Biochemist: The target is a BrnT family toxin: MPEFEWDPEKDTANVAKHGVAFEFAKRIFEGPVLSWVDDRVDYGEVREISIGRVDGIVVLVVVHTDRDGRIRIISARPVSQKERQRYEASL

The starting design is a 64-residue minibinder: MTIEEKSDVFLRKVEKGEYTNREIDLMAAGFAEAMNIKQTAEFYRKLYIALDKKAEYRAAKAAQ

A model of the two together, with the target as the first chain:
Amino acid sequence: MPEFEWDPEKDTANVAKHGVAFEFAKRIFEGPVLSWVDDRVDYGEVREISIGRVDGIVVLVVVHTDRDGRIRIISARPVSQKERQRYEASL
Amino acid sequence: MTIEEKSDVFLRKVEKGEYTNREIDLMAAGFAEAMNIKQTAEFYRKLYIALDKKAEYRAAKAAQ
């Protein structure tokens, strides 16, 4: 099981914006994930985007980065229909 | 009923384990598509609480 971290203020903001707590979102890493590097902007660090299911049910998109072997969660939200189709096709 | 009232009924049924995982996934996505951003955020916050309660309800019922 990987270890996780996050900024509590970003977690609070993510719940207000998307309804997704990072404690919930981290569960996508317990099953199959589709991941790629987020190269849309130069963040000054390597960020990845991962799509997966929480408890085999809800499909989320999670943006994260590596911090000394821990997964630092930056944002999380439900997938669009297009993203769901992409994830399901990758399995 | 309003979309919010329908979603609350749905969430109570999720808590009691009345839907399969696929039904929850697809129906939740349908509710989210019918809602504005504020409603969707509140709905997903409630959904993840309902999923945790689902496990508790099933365990309690199995103990009877």

Where do they meet?

Structural biologist: Binder helix 2 lies against target Ile57, with its Asp25 pairing with target Arg53 and Arg84. Helix 3 runs past target His18, Gly19, Phe24 and Arg27. All structures and binding changes here are computed predictions, not measurements.

Biochemist: In the first trial, any binding benefit from Y44L?

Structural biologist: None, it's a predicted liability. Binder Tyr44, on helix 3, rests against target Gly19 and Pro78, while leucine yields no reliable placement. It may be too short to span those loops.

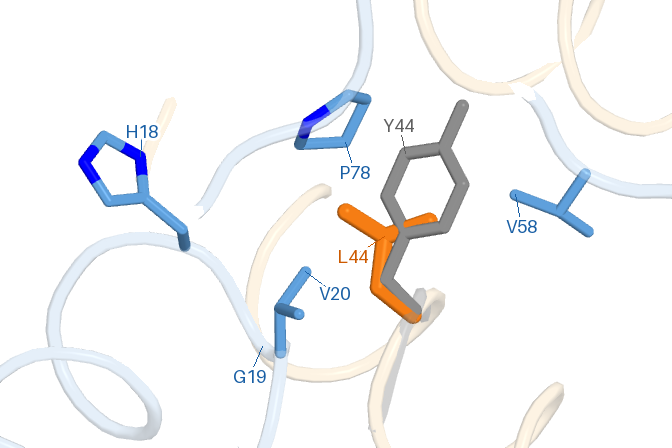
Y44L laid onto the earlier pose near target Gly19 and Pro78, with the old side chain gray, the new orange and target residues blue. Here and below, any dashes link polar atoms that lie close in one sampled model; the discussion ignores those that don't recur across predictions.

Biochemist: What's the binding outcome of Y48M?

Structural biologist: A large predicted improvement, so this becomes the parent sequence. Binder Tyr48 touched target Ala21 and Phe24; methionine keeps Phe24. A slimmer nonpolar side chain probably fits more easily beside that ring.

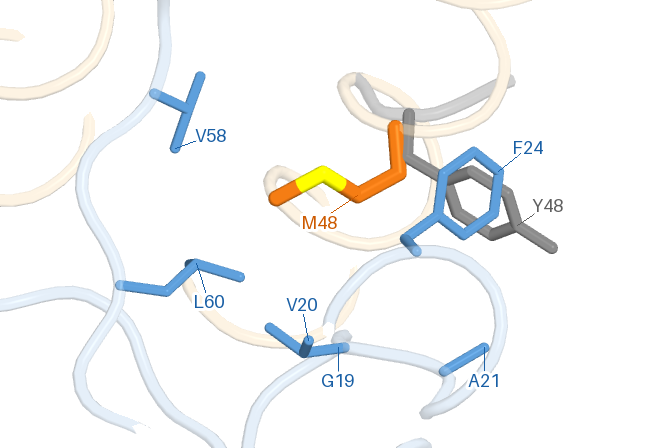
Y48M near target Ala21 and Phe24.

Biochemist: Does the binder bind better with Y44H?

Structural biologist: No, it's predicted to be far worse. Histidine hydrogen-bonds to the target's Gly19 backbone and meets Phe24, but loses tyrosine's contact with target Pro78. That again suggests tyrosine's reach matters.

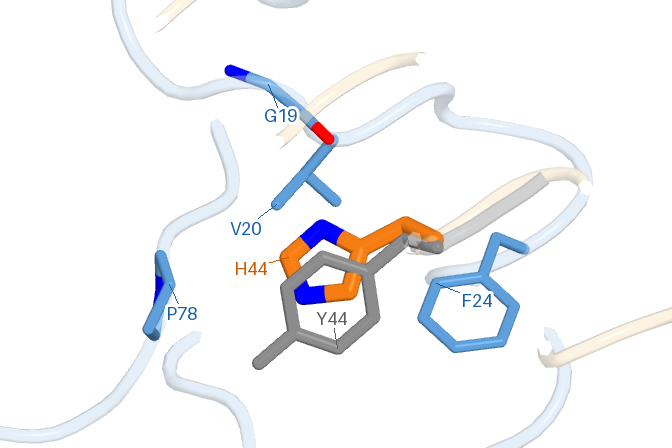
Y44H, with the old binder laid onto the new pose, near target Gly19, Phe24 and Pro78.

Biochemist: Does N21L/A41Y/Y44W weaken the interaction?

Structural biologist: Yes, the modelled interaction weakens greatly. Binder Asn21, Ala41 and Tyr44 touched target Ile57, Gly19 and Pro78, respectively. The binder now sits differently, and none of the replacements holds a contact. Crowding is plausible, but no single edit can be blamed.

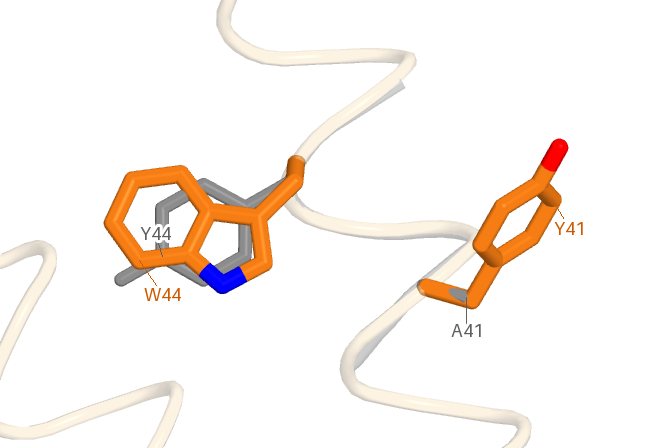
Y44W and A41Y, with the old binder laid onto the new pose.

Biochemist: I only have budget for variants that improve binding. Does D25E qualify?

Structural biologist: It doesn't; predicted binding drops sharply. Binder Asp25 forms salt bridges with target Arg53 and Arg84 and lies against Ile57. Glutamate keeps the charge yet gives no dependable pose, suggesting its extra carbon spoils the geometry.

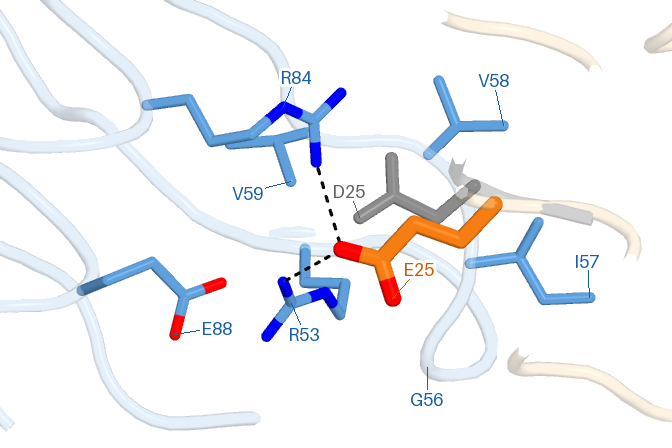
D25E near target Arg53, Ile57 and Arg84.

Biochemist: Before I put N21Q/R45T/I49M on the order sheet, does it hurt binding?

Structural biologist: Yes, predicted binding suffers. The pose changes, and binder position 21 loses target Ile57. Binder positions 45 and 49 hold no lasting contact before or after, though that doesn't clear those edits.

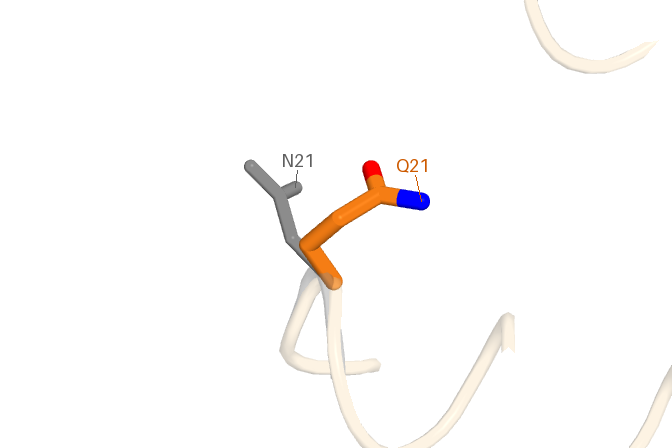
N21Q, with the old binder laid onto the new pose.

Biochemist: Any benefit from R22H/D25Q/M48K?

Structural biologist: None, it's a major predicted liability. The binder shifts, and its residue 22 goes from grazing target Glu88 to touching Gly19. Binder Gln25 loses the salt bridges, and Lys48 loses target Phe24. Removing the acid and putting charge beside an aromatic ring could both contribute.

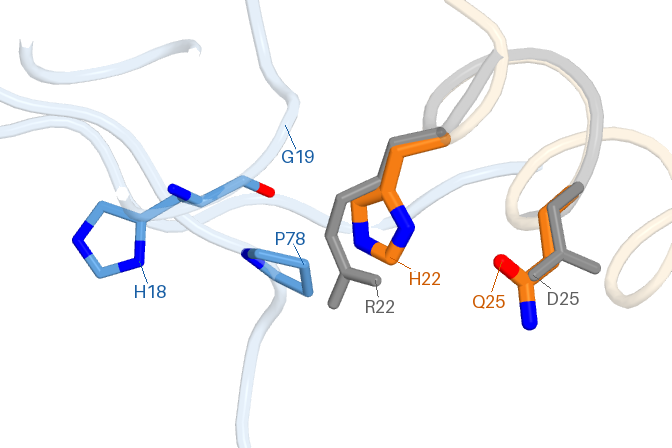
D25Q and R22H, with the old binder laid onto the new pose, near target His18, Gly19 and Pro78.

Biochemist: What's the outcome of A55K?

Structural biologist: A large predicted improvement, and it joins Y48M in the parent sequence. Binder Ala55 had no stable contact, whereas lysine reaches the target's Asp55 and forms a salt bridge. That pairing apparently outweighs any repulsion from nearby target Arg27.

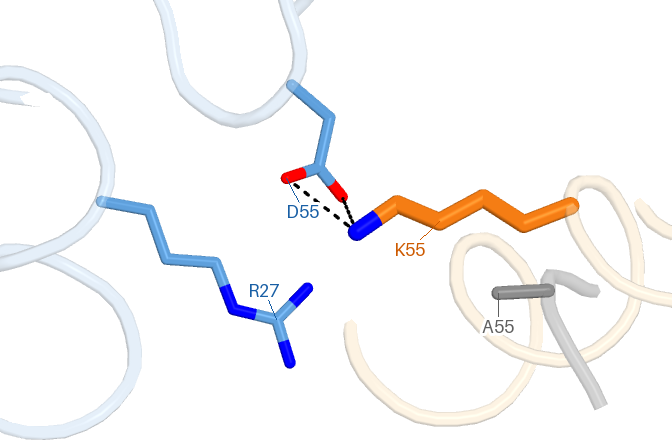
A55K near target Arg27 and Asp55.

Biochemist: Does it bind better with K54L?

Structural biologist: No, far worse in the prediction. Binder Lys54 only brushed target Ile57; leucine makes no lasting contact, and the pose changes. So faint a contact doesn't explain the drop.

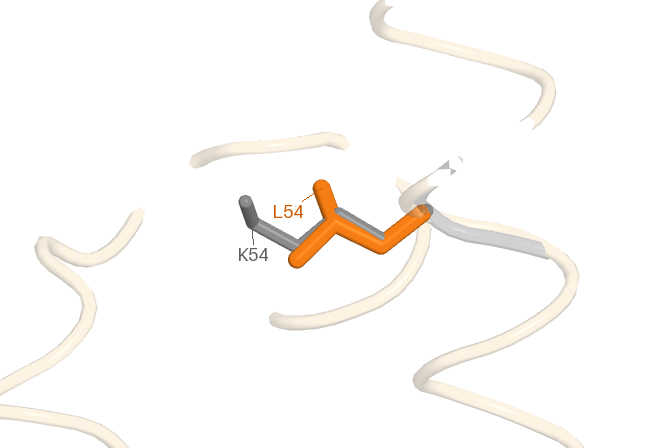
K54L, with the old binder laid onto the new pose.

Biochemist: Does L51R weaken the interaction?

Structural biologist: Yes, severe weakening is predicted. Binder Leu51 sat against target Phe24; arginine loses that contact as the binder repositions. A charged group probably suits this hydrophobic patch poorly.

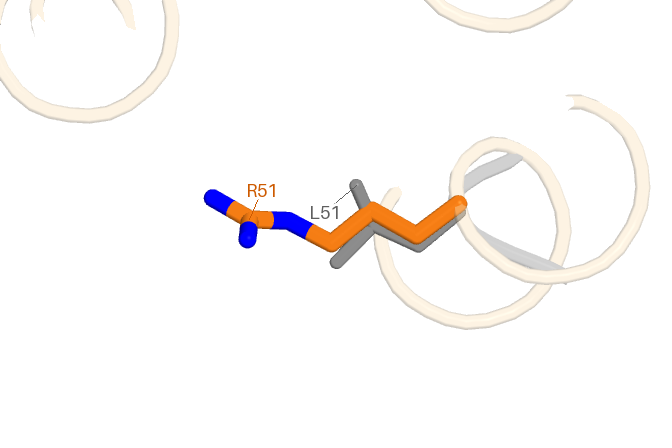
L51R, with the old binder laid onto the new pose.

Biochemist: Does A28T/I37P/L51F qualify for my budget?

Structural biologist: It doesn't; computed binding falls steeply. Binder Thr28 gains target Val58, and binder position 37 slides from target Lys17 and His18 to Ala16 and Lys17. Binder Phe51 leaves target Phe24 for Val54, Asp55, Ile57 and Val58. Binder Asp25 also loses its hydrogen bond to the target's Val59 backbone, so the new contacts may come at the cost of better ones.

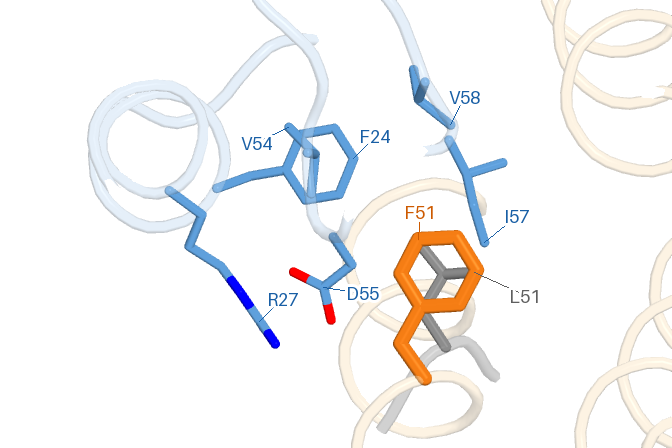
L51F near target Phe24, Val54 and Ile57.

Biochemist: Before I order D25S/L26F/L51Y, does it hurt binding?

Structural biologist: Yes, predicted binding suffers badly, and no trustworthy pose emerges. Serine lacks the charge binder Asp25 offered the target's arginines. Binder Leu26 and Leu51, which lay against target Arg84 and Phe24 respectively, both become bulkier. Any of these could matter.

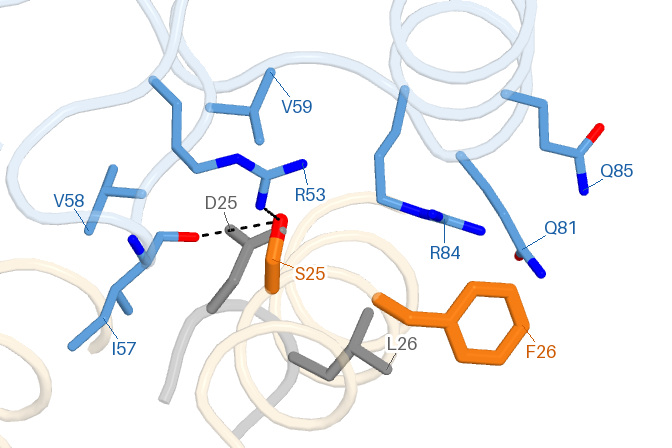
D25S and L26F near target Arg53, Val59 and Arg84.

Biochemist: Any binding benefit from A41Q?

Structural biologist: None, a large loss is expected. Binder Ala41 sits against target Gly19. Glutamine keeps that contact and hydrogen-bonds to the target's Val15 backbone, but binder Asp25 loses target Val58. The longer side chain may nudge the binder out of its close fit.

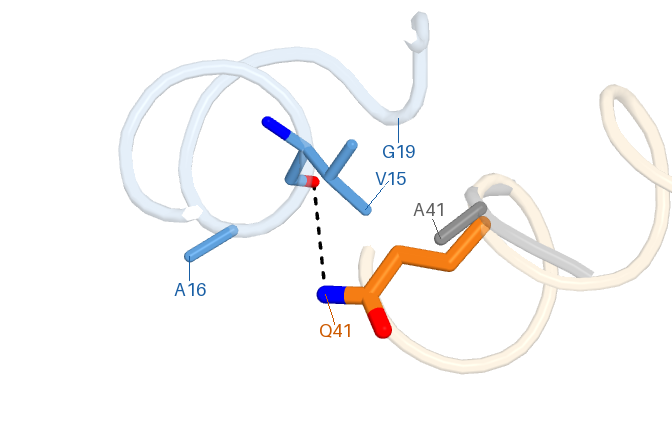
A41Q near target Val15, Ala16 and Gly19.

Biochemist: What's the binding outcome of R22E/D25E/K55L?

Structural biologist: A large predicted reduction, with the binder's placement uncertain. Binder Arg22 paired with target Glu88, and binder Lys55 with target Asp55. The edits reverse one charge and remove the other, but D25E was already damaging alone, so their share is unclear.

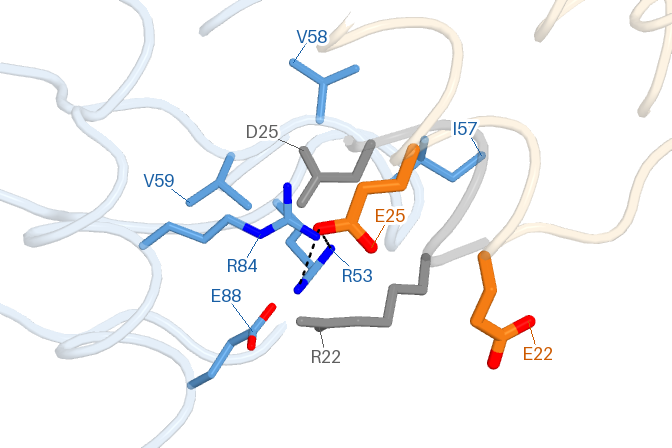
D25E and R22E near target Arg53, Arg84 and Glu88.

Biochemist: Does it bind better with A32V?

Structural biologist: No, it's predicted to be about the same, so the parent sequence stays. Neither side chain consistently reaches the target. Binder Asp25 loses target Val58, and binder Leu51 loses target Phe24, without evident cost.

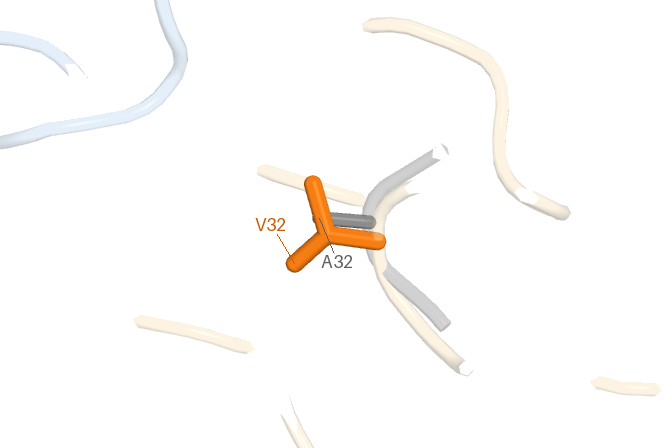
A32V, with no target residue close enough to draw.

Biochemist: Does A32V/M48A/K54L weaken the interaction?

Structural biologist: No, the modelled interaction tightens, and all three edits enter the parent sequence. Binder Met48 touched target Glu23, Phe24 and Arg27; alanine retains only Phe24. Binder Val32 and Leu54 just graze target Pro78 and Ile57, respectively. Alone, A32V was neutral and K54L harmful. Shrinking position 48 might let helix 3 settle better, but M48A never appears alone, so the credit belongs to the combination.

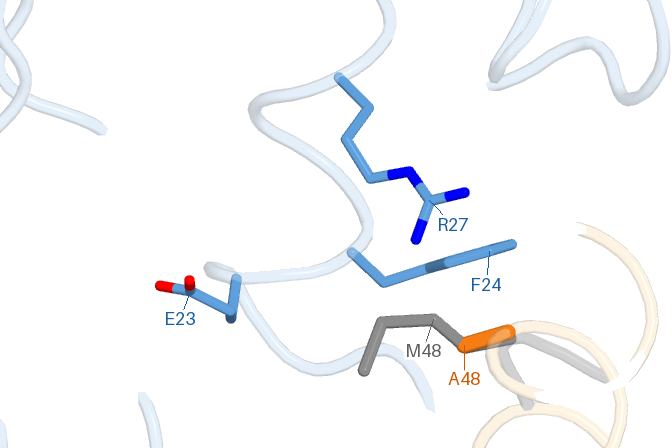
M48A near target Glu23, Phe24 and Arg27.

Biochemist: Does L51Y earn a place in my budget?

Structural biologist: It doesn't; predicted binding goes far down. Like phenylalanine, tyrosine leaves target Phe24 for Val54, Asp55 and Ile57, and binder Asp25 again loses its bond to the target's Val59 backbone. An aromatic ring here seems to disturb the fit of both helices.

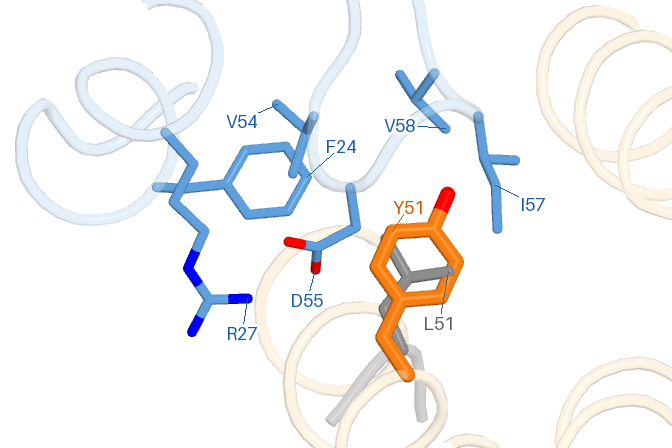
L51Y near target Phe24, Val54 and Ile57.

Biochemist: Which design ranks highest overall?

Structural biologist: The one carrying A32V/Y48A/K54L/A55K relative to the start. It has a confidently modelled interface and far better predicted binding: MTIEEKSDVFLRKVEKGEYTNREIDLMAAGFVEAMNIKQTAEFYRKLAIALDKLKEYRAAKAAQ

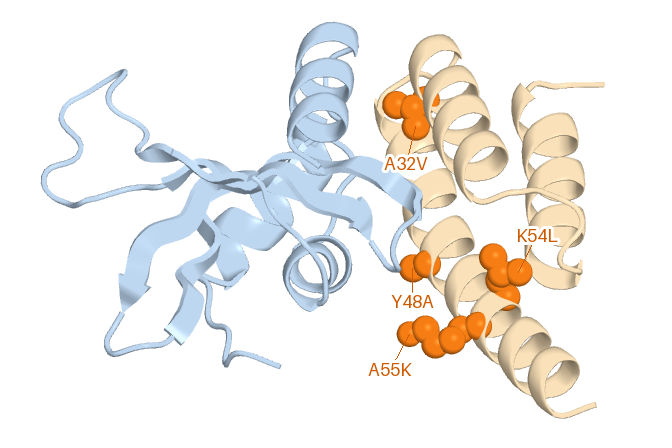
The final complex, with the target pale blue, the binder pale orange and the A32V/Y48A/K54L/A55K side chains as orange spheres.

Biochemist: So what does this target want from a binder?

Structural biologist: The predictions favor well-placed charges around a snug hydrophobic patch. On helix 2, they favor Asp25 pairing with target Arg53 and Arg84 and bonding to the Val59 backbone. Binder Arg22 meets target Glu88, while binder Asn21 and Ile24 cover target Ile57.

On helix 3, they favor a small Ala41 against target Gly19, Tyr44 reaching target Pro78, and a modest nonpolar residue at 48 joining Leu47 and Leu51 around target Phe24. Binder Asp52 and Lys55 complement target Arg27 and Asp55, respectively.

They disfavor lengthening or neutralizing binder Asp25, enlarging Ala41, replacing Tyr44, and putting arginine or an aromatic ring at 51. Leucine at binder position 54 depends on context, faring well only alongside Val32 and Ala48.